Interviewer: The site on the toxin RelG mixes greasy helical side chains with charged ones, next to the edge of a strand. How does an antibody Fv cover the nonpolar parts while giving the charges and backbone suitable partners?

The target is MPPAYRVVSTSHFARDYRTLIKRNPQVIPLIEAMIEALRQDPYNRTKQHRIKKLKGLKVGEGQWRIALGDYRIRYDIVGREVVLYTCKLRREAYRR

The starting Fv is VH: EVQLVESGGGLVQPGGSLRLSCAASGFTFSSYPMSWVRQAPGKGLEWVATINNNGGSTYYLDSVKGRFTISRDSSKNTLYLQMNSLRAEDTAVYYCAPLISSGFLYWGQGTLVTVSS VL: DIQMTQSPSSLSASVGDRVTITCKASQNIYINLAWYQQKPGKAPKTLIYLASILFTGVPSRFSGSGSGTDFTLTISSLQPEDFATYFCLQASSYPLTFGQGTKVEIK

In silico complex, binder last:
């Protein structure tokens, strides 16, 4: 079993998460399911996840995106760490 | 309402075995990694083991590796801890808790395990 | 392994006091830090996760701050029900590790 990635969060991610929880507390299991997927397979080597690498972005801007239902998390992978930058509803999850 | 009910604690001699259970309700059990956390009488909290949401990965405190086995049954919403080769230092209240990325979301009330002659 | 060190180990305070508890990580944990409250004979209760997000039902007098290695739990105006032991936890890396606890007692 390959070792899990260390998943860490930015302050921006925490603010987004707080906003989503205030709108709908039932978001927690959906967001945490995406985080668990990233802990195991952030490159989507298993092809089991709705993950894309976004074009035109630098490391530090969230080059990767995972989706579950209407929710999106933007992240980067640096070595064995996954750094979470944003979590938003689909219509709010534009490239930055 | 979230409920986590630990059971299976008791008095056992050193070298003995015990199986803890944690019945979960009020949240989507299958969505979360689940953990056991223990607290020796008068002491702080110590993480023991975690099993991921689908059961594919397990993690253990070094001092319990090879002796304890964490497992889950999502059809029964139940978490288990099989404890073998018990030692006096395993004496503690054992809590179960769902894990999120930054910590434990909810806590059960615990079940006491006493390992003594 | 990441060690978590709380300060102080105990403190005495009066109702209405501002109380500050610190937690230091031996390595960068970004904001992946949680705070718990435990009263004698009771299970821990979740106060804060991701360093600063209050768990549902937690009074607004509790707040958390910090990032990297230095974190603070603040109780803005201590109430009688706040006398308890407080623990921090890092959950960014296995093994998951708690601070040793801070006991808050009434003066």
């Amino acid at each position: 079993m390959p070792p899990a990635y260390r998943v860490v969060s930015t302050s921006h991610f925490a603010r987004d998460y707080r906003t989503l929880i205030k709108r709908n507390p039932q978001v927690i299991p959906l967001i945490e399911a995406m985080i668990e997927a990233l802990r195991q397979d952030p490159y989507n080597r298993t092809k089991q996840h709705r993950i894309k690498k976004l074009k035109g972005l630098k490391v530090g801007e969230g080059q990767w995106r995972i989706a579950l239902g209407d929710y999106r998390i933007r992240y980067d992978i640096v070595g064995r760490e996954v750094v979470l930058y944003t979590c938003k509803l689909r219509r709010e999850a534009y490239r930055r | 309402e979230v409920q986590l009910v630990e059971s299976g604690g008791g008095l056992v001699q050193p070298g003995g075995s015990l199986r803890l259970s944690c019945a979960a309700s009020g949240f989507t059990f299958s969505s979360y990694p689940m953990s056991w956390v223990r607290q020796a009488p008068g002491k702080g909290l110590e993480w023991v083991a975690t099993i991921n949401n689908n059961g594919g990965s397990t993690y253990y405190l070094d001092s319990v590796k090879g002796r304890f086995t964490i497992s889950r049954d999502s059809s029964k919403n139940t978490l288990y801890l099989q404890m073998n080769s018990l030692r006096a230092e395993d004496t503690a209240v054992y809590y179960c808790a769902p894990l999120i990325s930054s910590g434990f979301l909810y806590w059960g009330q615990g079940t006491l395990v006493t390992v003594s002659s | 392994d990441i060690q978590m060190t709380q300060s102080p180990s105990s403190l005495s305070a009066s109702v209405g006091d501002r109380v500050t508890i610190t937690c230091k990580a031996s390595q960068n944990i970004y904001i992946n830090l949680a705070w718990y409250q435990q009263k004698p004979g009771k299970a821990p209760k979740t106060l804060i996760y991701l360093a600063s997000i209050l768990f549902t039902g937690v009074p607004s007098r509790f707040s958390g701050s910090g990032s990297g290695t230095d974190f603070t739990l603040t109780i803005s105006s201590l109430q009688p029900e706040d006398f308890a032991t407080y623990f921090c936890l890092q959950a960014s890396s296995y093994p998951l590790t708690f601070g040793q606890g801070t006991k808050v007692e009434i003066k």

Designer: It divides the surface between its chains. VH meets the target helix running through I28, P29, E32, I35 and E36. VL follows the target strand from R6 to S9 and the helix bearing F13, A14, Y17 and R18. Numbering is sequential along each chain, not by an antibody scheme. Every structure and binding effect here is a model's prediction, and none is measured.

Interviewer: What does VL Y30G do?

Designer: Computed binding holds about level, so the starting design remains the current lead. The tyrosine rests against target V8, while glycine only grazes V8 and S9. New hydrogen bonds, from VL N32 to target S9 and the VL A91 backbone to target R39, may offset the lost packing.

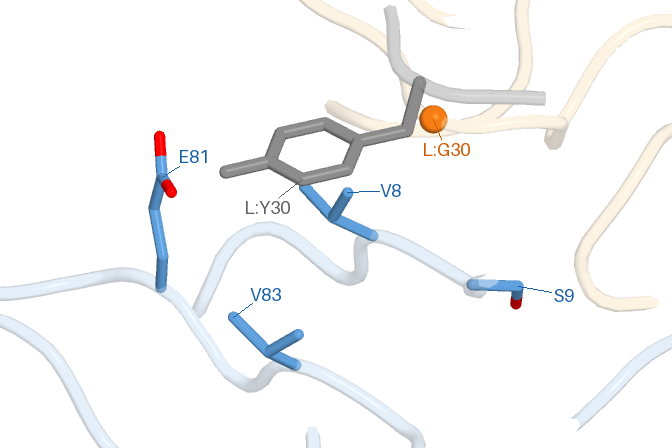
VL Y30G near target V8, S9, E81 and V83, with the old side chain gray, the new one orange and target residues blue. Dashes in these pictures mark polar contacts in a single prediction; only those that persist from model to model count as bonds in the text.

Interviewer: And VH I100Y?

Designer: There is no real change in computed binding. Isoleucine lies against target E32, and the longer tyrosine also reaches I28. The site has room for a ring, but the extra reach brings no net benefit.

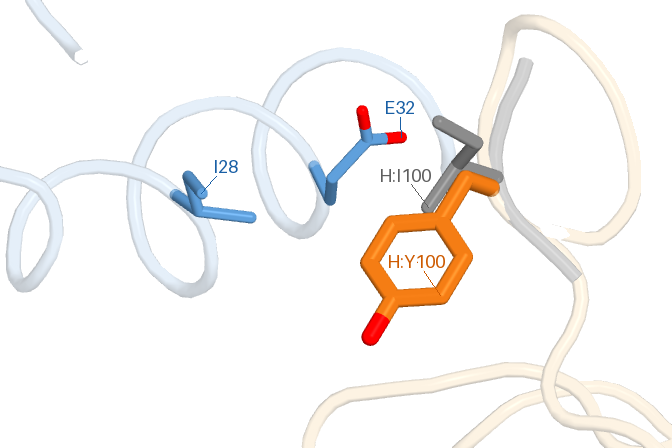
VH I100Y with target I28 and E32.

Interviewer: What about VL I53F?

Designer: Computed binding again stays where it is. Phenylalanine covers target A14 and R18, just as isoleucine does. Either can presumably lie along the arginine's nonpolar stem, and the edit is not kept.

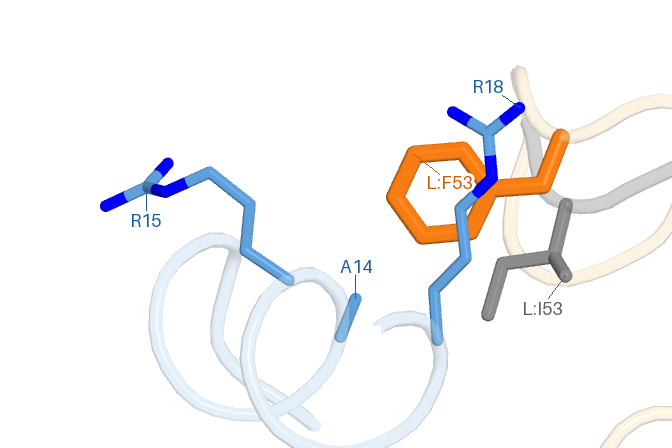
VL I53F with target A14, R15 and R18.

Interviewer: How does VH N53G + VH Y59M fare?

Designer: Computed binding goes down sharply. VH N53 brushes target E36 and VH Y59 leans on target A4, whereas neither replacement holds a contact. Losing the ring could matter, as could the backbone freedom of glycine, but this round cannot separate them.

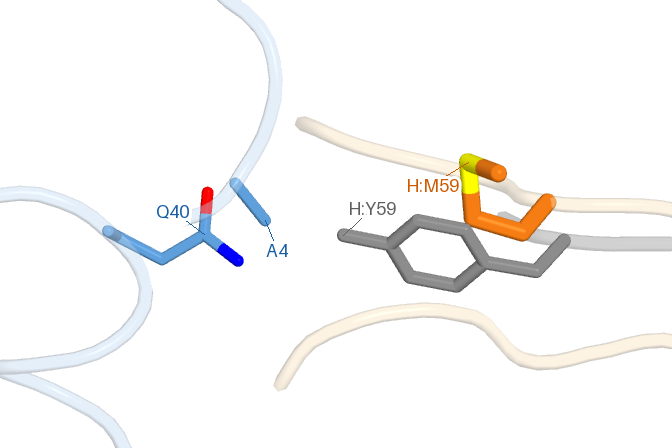
VH Y59M with target A4 and Q40.

Interviewer: What happens with VL L50Q + VL S92A?

Designer: Computed binding goes down a long way, and the model cannot place the Fv with confidence. In the current lead, VL L50 sits against target F13, A14 and Y17, and VL S92 hydrogen-bonds to target R6. Glutamine brings polarity to a greasy patch and alanine removes a hydroxyl, so either could be responsible.

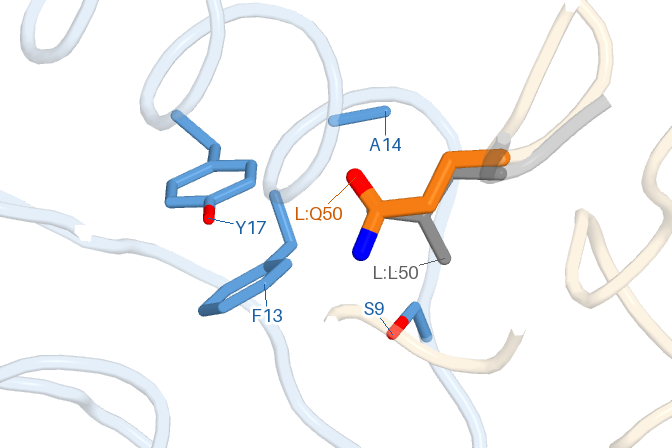
VL L50Q with target S9, F13, A14 and Y17.

Interviewer: And VL S52R alone?

Designer: It sends computed binding far down, again without a reliable placement. The serine hydrogen-bonds to target R18. Arginine would put a bulky positive group beside another, so repulsion or crowding is a reasonable inference.

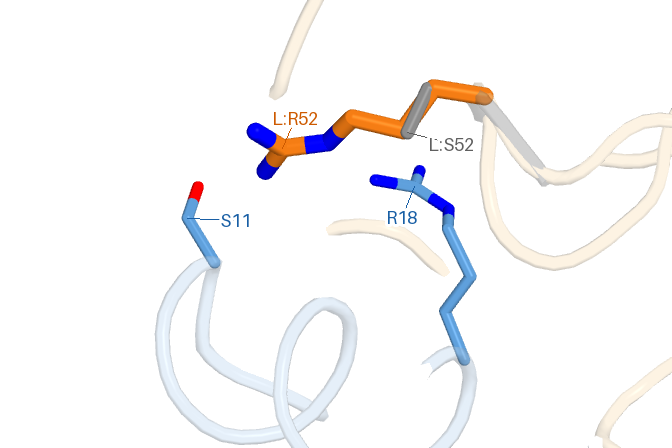
VL S52R, laid onto the earlier design's pose, with target S11 and R18.

Interviewer: What comes of VL I31Y + VL S92D?

Designer: Computed binding goes down. The aspartate forms a salt bridge with target R6, while the tyrosine leaves isoleucine's partners, target S9 and T10, for S11, A14 and R18. VL N32 loses its hold on target V8 and the S9 backbone, and VL S93 its hydrogen bond to R6. The salt bridge apparently cannot make up for a loosened strand contact.

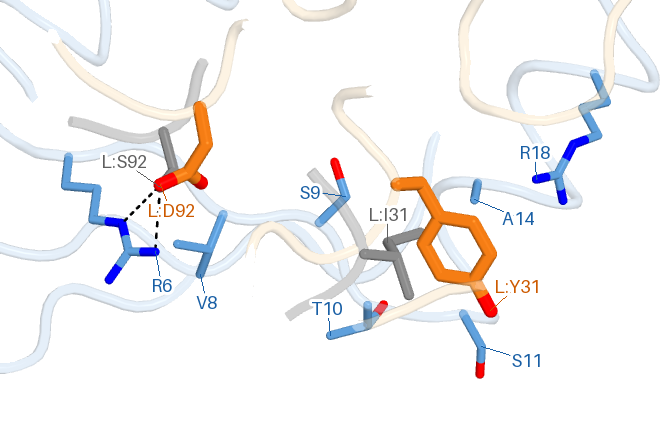
VL I31Y + VL S92D with target R6, V8, S9, T10, S11, A14 and R18.

Interviewer: What does VH S102F do?

Designer: Computed binding goes up, and this becomes the current lead. Serine has no lasting contact, but phenylalanine nestles against target F13, Y17 and I35. Burying a ring among aromatic and aliphatic side chains from both helices probably explains the gain. Next door, VH S101 also acquires a hydrogen bond to target R39.

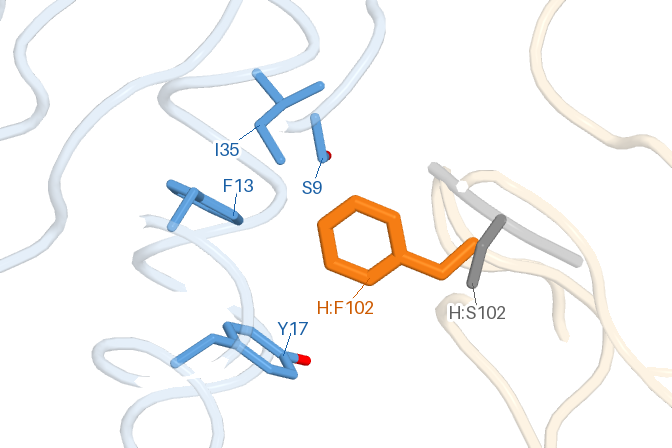
VH S102F with target S9, F13, Y17 and I35.

Interviewer: From there, what about VH Y32H + VL Y49M?

Designer: With that pair, computed binding goes down. VH Y32 rests on target P29, whereas histidine only skims I28 and P29. VL Y49 lies against target Y17, which methionine does not hold. Both edits give up broad aromatic faces, and their separate costs are unknown.

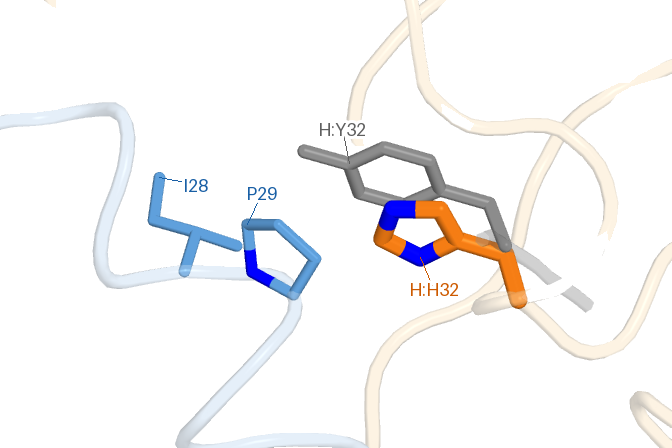
VH Y32H with target I28 and P29.

Interviewer: And VH Y59F + VL L50P?

Designer: Computed binding goes down steeply. The tyrosine's light touch on target A4 and Q40 disappears, and proline scarcely reaches target A14, which leucine covers. VH F102 also loses target F13 and Y17, and VH S101 its bond to R39. Proline may distort the loop beside that patch, though the missing tyrosine hydroxyl could contribute.

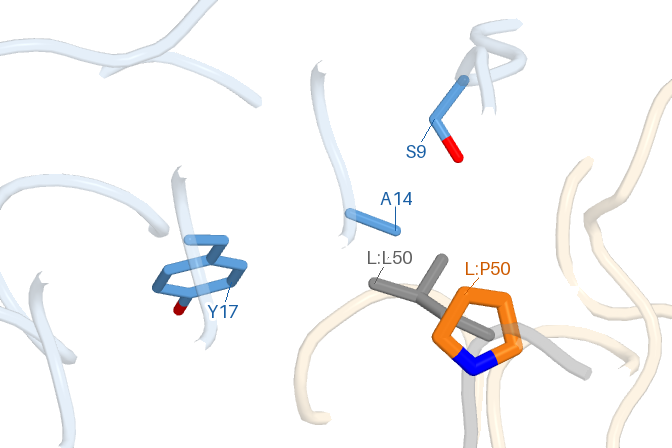
VL L50P with target S9, A14 and Y17.

Interviewer: How does VL N32V + VL I53V turn out?

Designer: The result is a large drop in computed binding. Valine at VL 32 touches target V8 and S9, but its side chain cannot make asparagine's hydrogen bond to the S9 backbone. The shorter VL V53 keeps target R18 and loses A14. Several VH loop contacts with target E32, I35 and R39 also vanish, so the disturbance spreads beyond the edited positions.

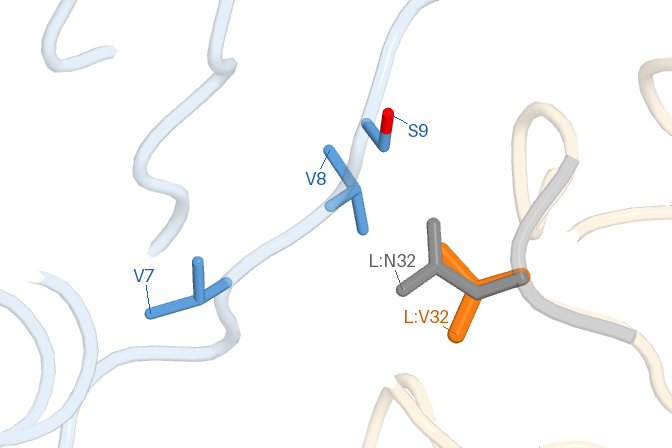
VL N32V with target V7, V8 and S9.

Interviewer: What about VL S52D?

Designer: Computed binding is essentially unchanged. In the current lead this serine no longer holds target R18, and aspartate finds no partner either. A small acid seems tolerated where arginine is not, but opposite charge alone does not produce a salt bridge.

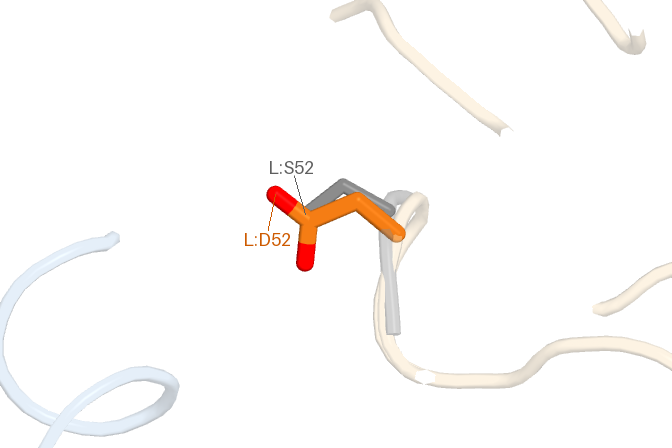
VL S52D, with no target residue close enough to be drawn.

Interviewer: And VL I29L + VL I53L?

Designer: Computed binding goes up, and both edits enter the current lead. VL L29 grazes target V8 as well as R6, while VL L53 keeps isoleucine's partners, target A14 and R18. VL N32 gains a hydrogen bond to target S9, though VH Y32 slips off P29. Moving the side-chain branches may improve the fit, but neither edit can be credited alone.

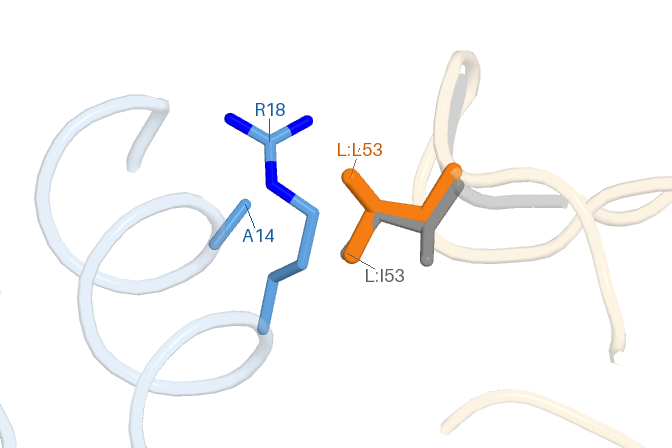
VL I53L with target A14 and R18.

Interviewer: What does VH N52T change?

Designer: Computed binding hardly moves. Asparagine has no persistent contact here, and threonine only brushes target E36. Exchanging these small polar residues seems to matter little, so asparagine stays.

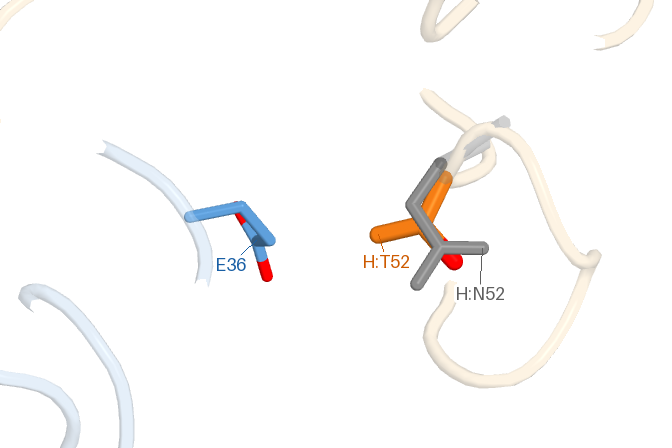
VH N52T with target E36.

Interviewer: How about VL I31H + VL S52D?

Designer: That leaves computed binding about the same. Isoleucine lies against target S9 and T10. Histidine touches T10 and S11, and its backbone hydrogen-bonds to that of S9, while the aspartate remains unengaged. Unlike the earlier tyrosine, this ring stays by the strand, which may be why it is tolerated.

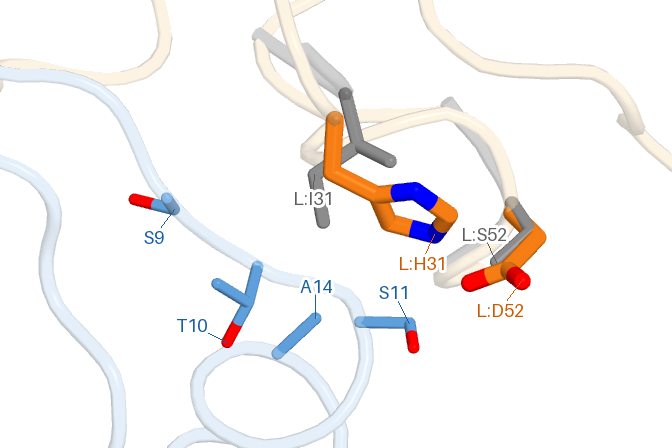
VL I31H + VL S52D with target S9, T10, S11 and A14.

Interviewer: And VH P33A + VL L29I?

Designer: Computed binding stays level, and the current lead stands. Neither residue at VH 33 holds the target. Restoring VL I29 loses the faint contact with target V8, and VL N32 gives up its added bond to S9, while VL Y30 gains one to target E81. This hints that VL L29 is dispensable, although the accompanying edit clouds the comparison.

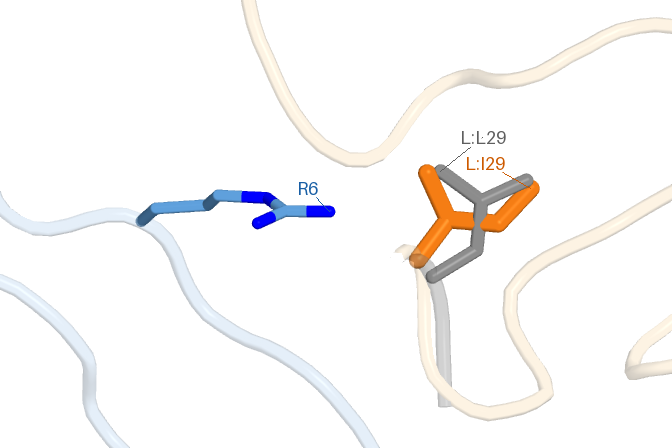
VL L29I with target R6.

Interviewer: What happens with VL Y30D?

Designer: Computed binding goes down, and the Fv adopts a different pose. Tyrosine covers target V8 and V83, whereas aspartate hydrogen-bonds to S11 and forms a salt bridge with R15. Since glycine is tolerated in the starting design, the trouble is probably a charge that suits the valines poorly, more than the missing ring.

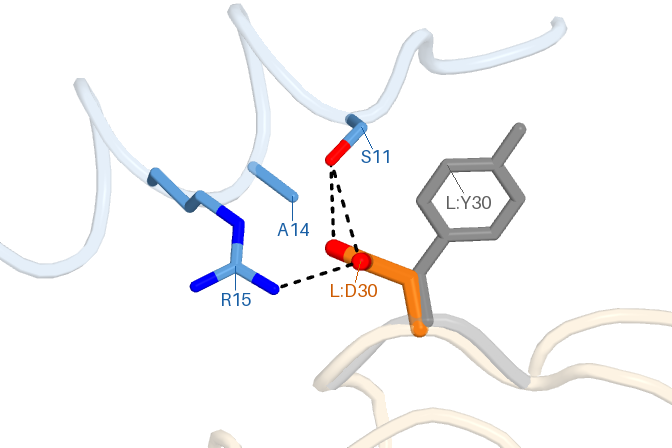
VL Y30D, with the old binder laid onto the new pose, near target S11, A14 and R15.

Interviewer: And VH L99S?

Designer: Computed binding goes up, making this the current lead. Neither leucine nor serine maintains a target contact, so direct interactions do not explain it. Elsewhere, VH Y32 regains target P29, VH P33 meets E32, and VH S57 hydrogen-bonds to E36. A smaller residue may let the VH loops settle differently.

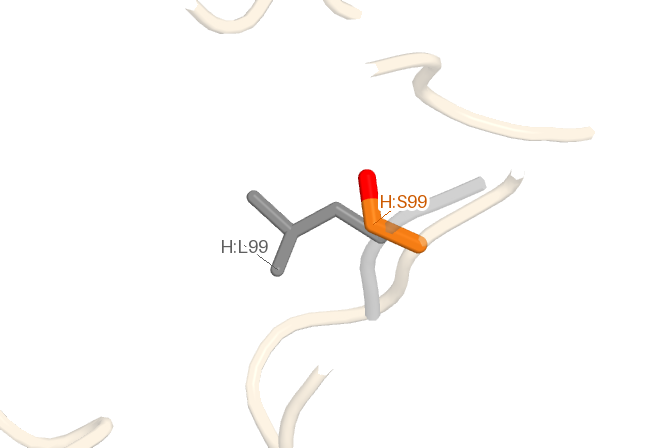
VH L99S, with no target residue close enough to be drawn.

Interviewer: Which design comes out best overall?

Designer: The one carrying VH L99S + VH S102F + VL I29L + VL I53L. Its computed binding is far above the starting design's, and its interface is predicted with confidence.

Its sequence is VH: EVQLVESGGGLVQPGGSLRLSCAASGFTFSSYPMSWVRQAPGKGLEWVATINNNGGSTYYLDSVKGRFTISRDSSKNTLYLQMNSLRAEDTAVYYCAPSISFGFLYWGQGTLVTVSS VL: DIQMTQSPSSLSASVGDRVTITCKASQNLYINLAWYQQKPGKAPKTLIYLASLLFTGVPSRFSGSGSGTDFTLTISSLQPEDFATYFCLQASSYPLTFGQGTKVEIK

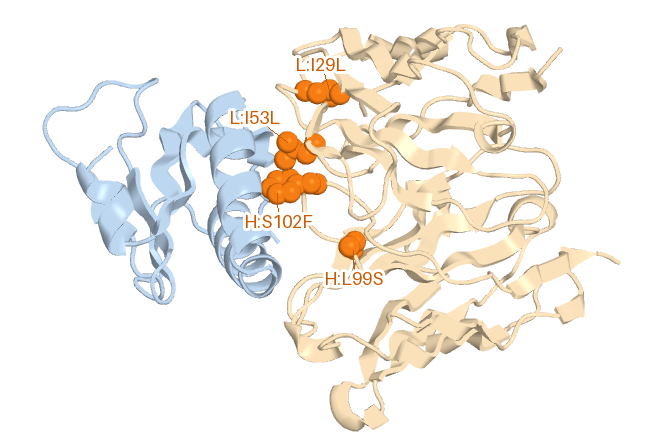
The whole final complex, with the target pale blue, the binder pale orange and side chains that differ from the start as orange spheres.

Interviewer: So what does this target want from a binder?

Designer: The predictions favor an aromatic ring at VH 102 against target F13, Y17 and I35, flanked by nonpolar VL L50 and L53 over target A14 and R18. They also favor keeping VL Y49 by target Y17 and VH Y32 by I28 and P29, though that evidence comes from paired edits. Behind the interface, small serine is preferred to leucine at VH 99.

The polar parts call for neutral hydrogen-bonding groups. In the final model, VL N32 holds target S9, VL S92 meets R6, VH S101 links E32 and R39, and VH S57 and Y59 engage E36, with the tyrosine also reaching Q40.

The predictions disfavor arginine at VL 52 and aspartate at VL 30. Pairs that replace VL L50, VL N32 or VH Y59 also fare poorly, while extra bulk at VH 100 or VL 53 adds nothing. Both designs with a new salt bridge lose computed binding, so the favored approach is to fill the nonpolar patch while preserving the hydrogen bonds around it.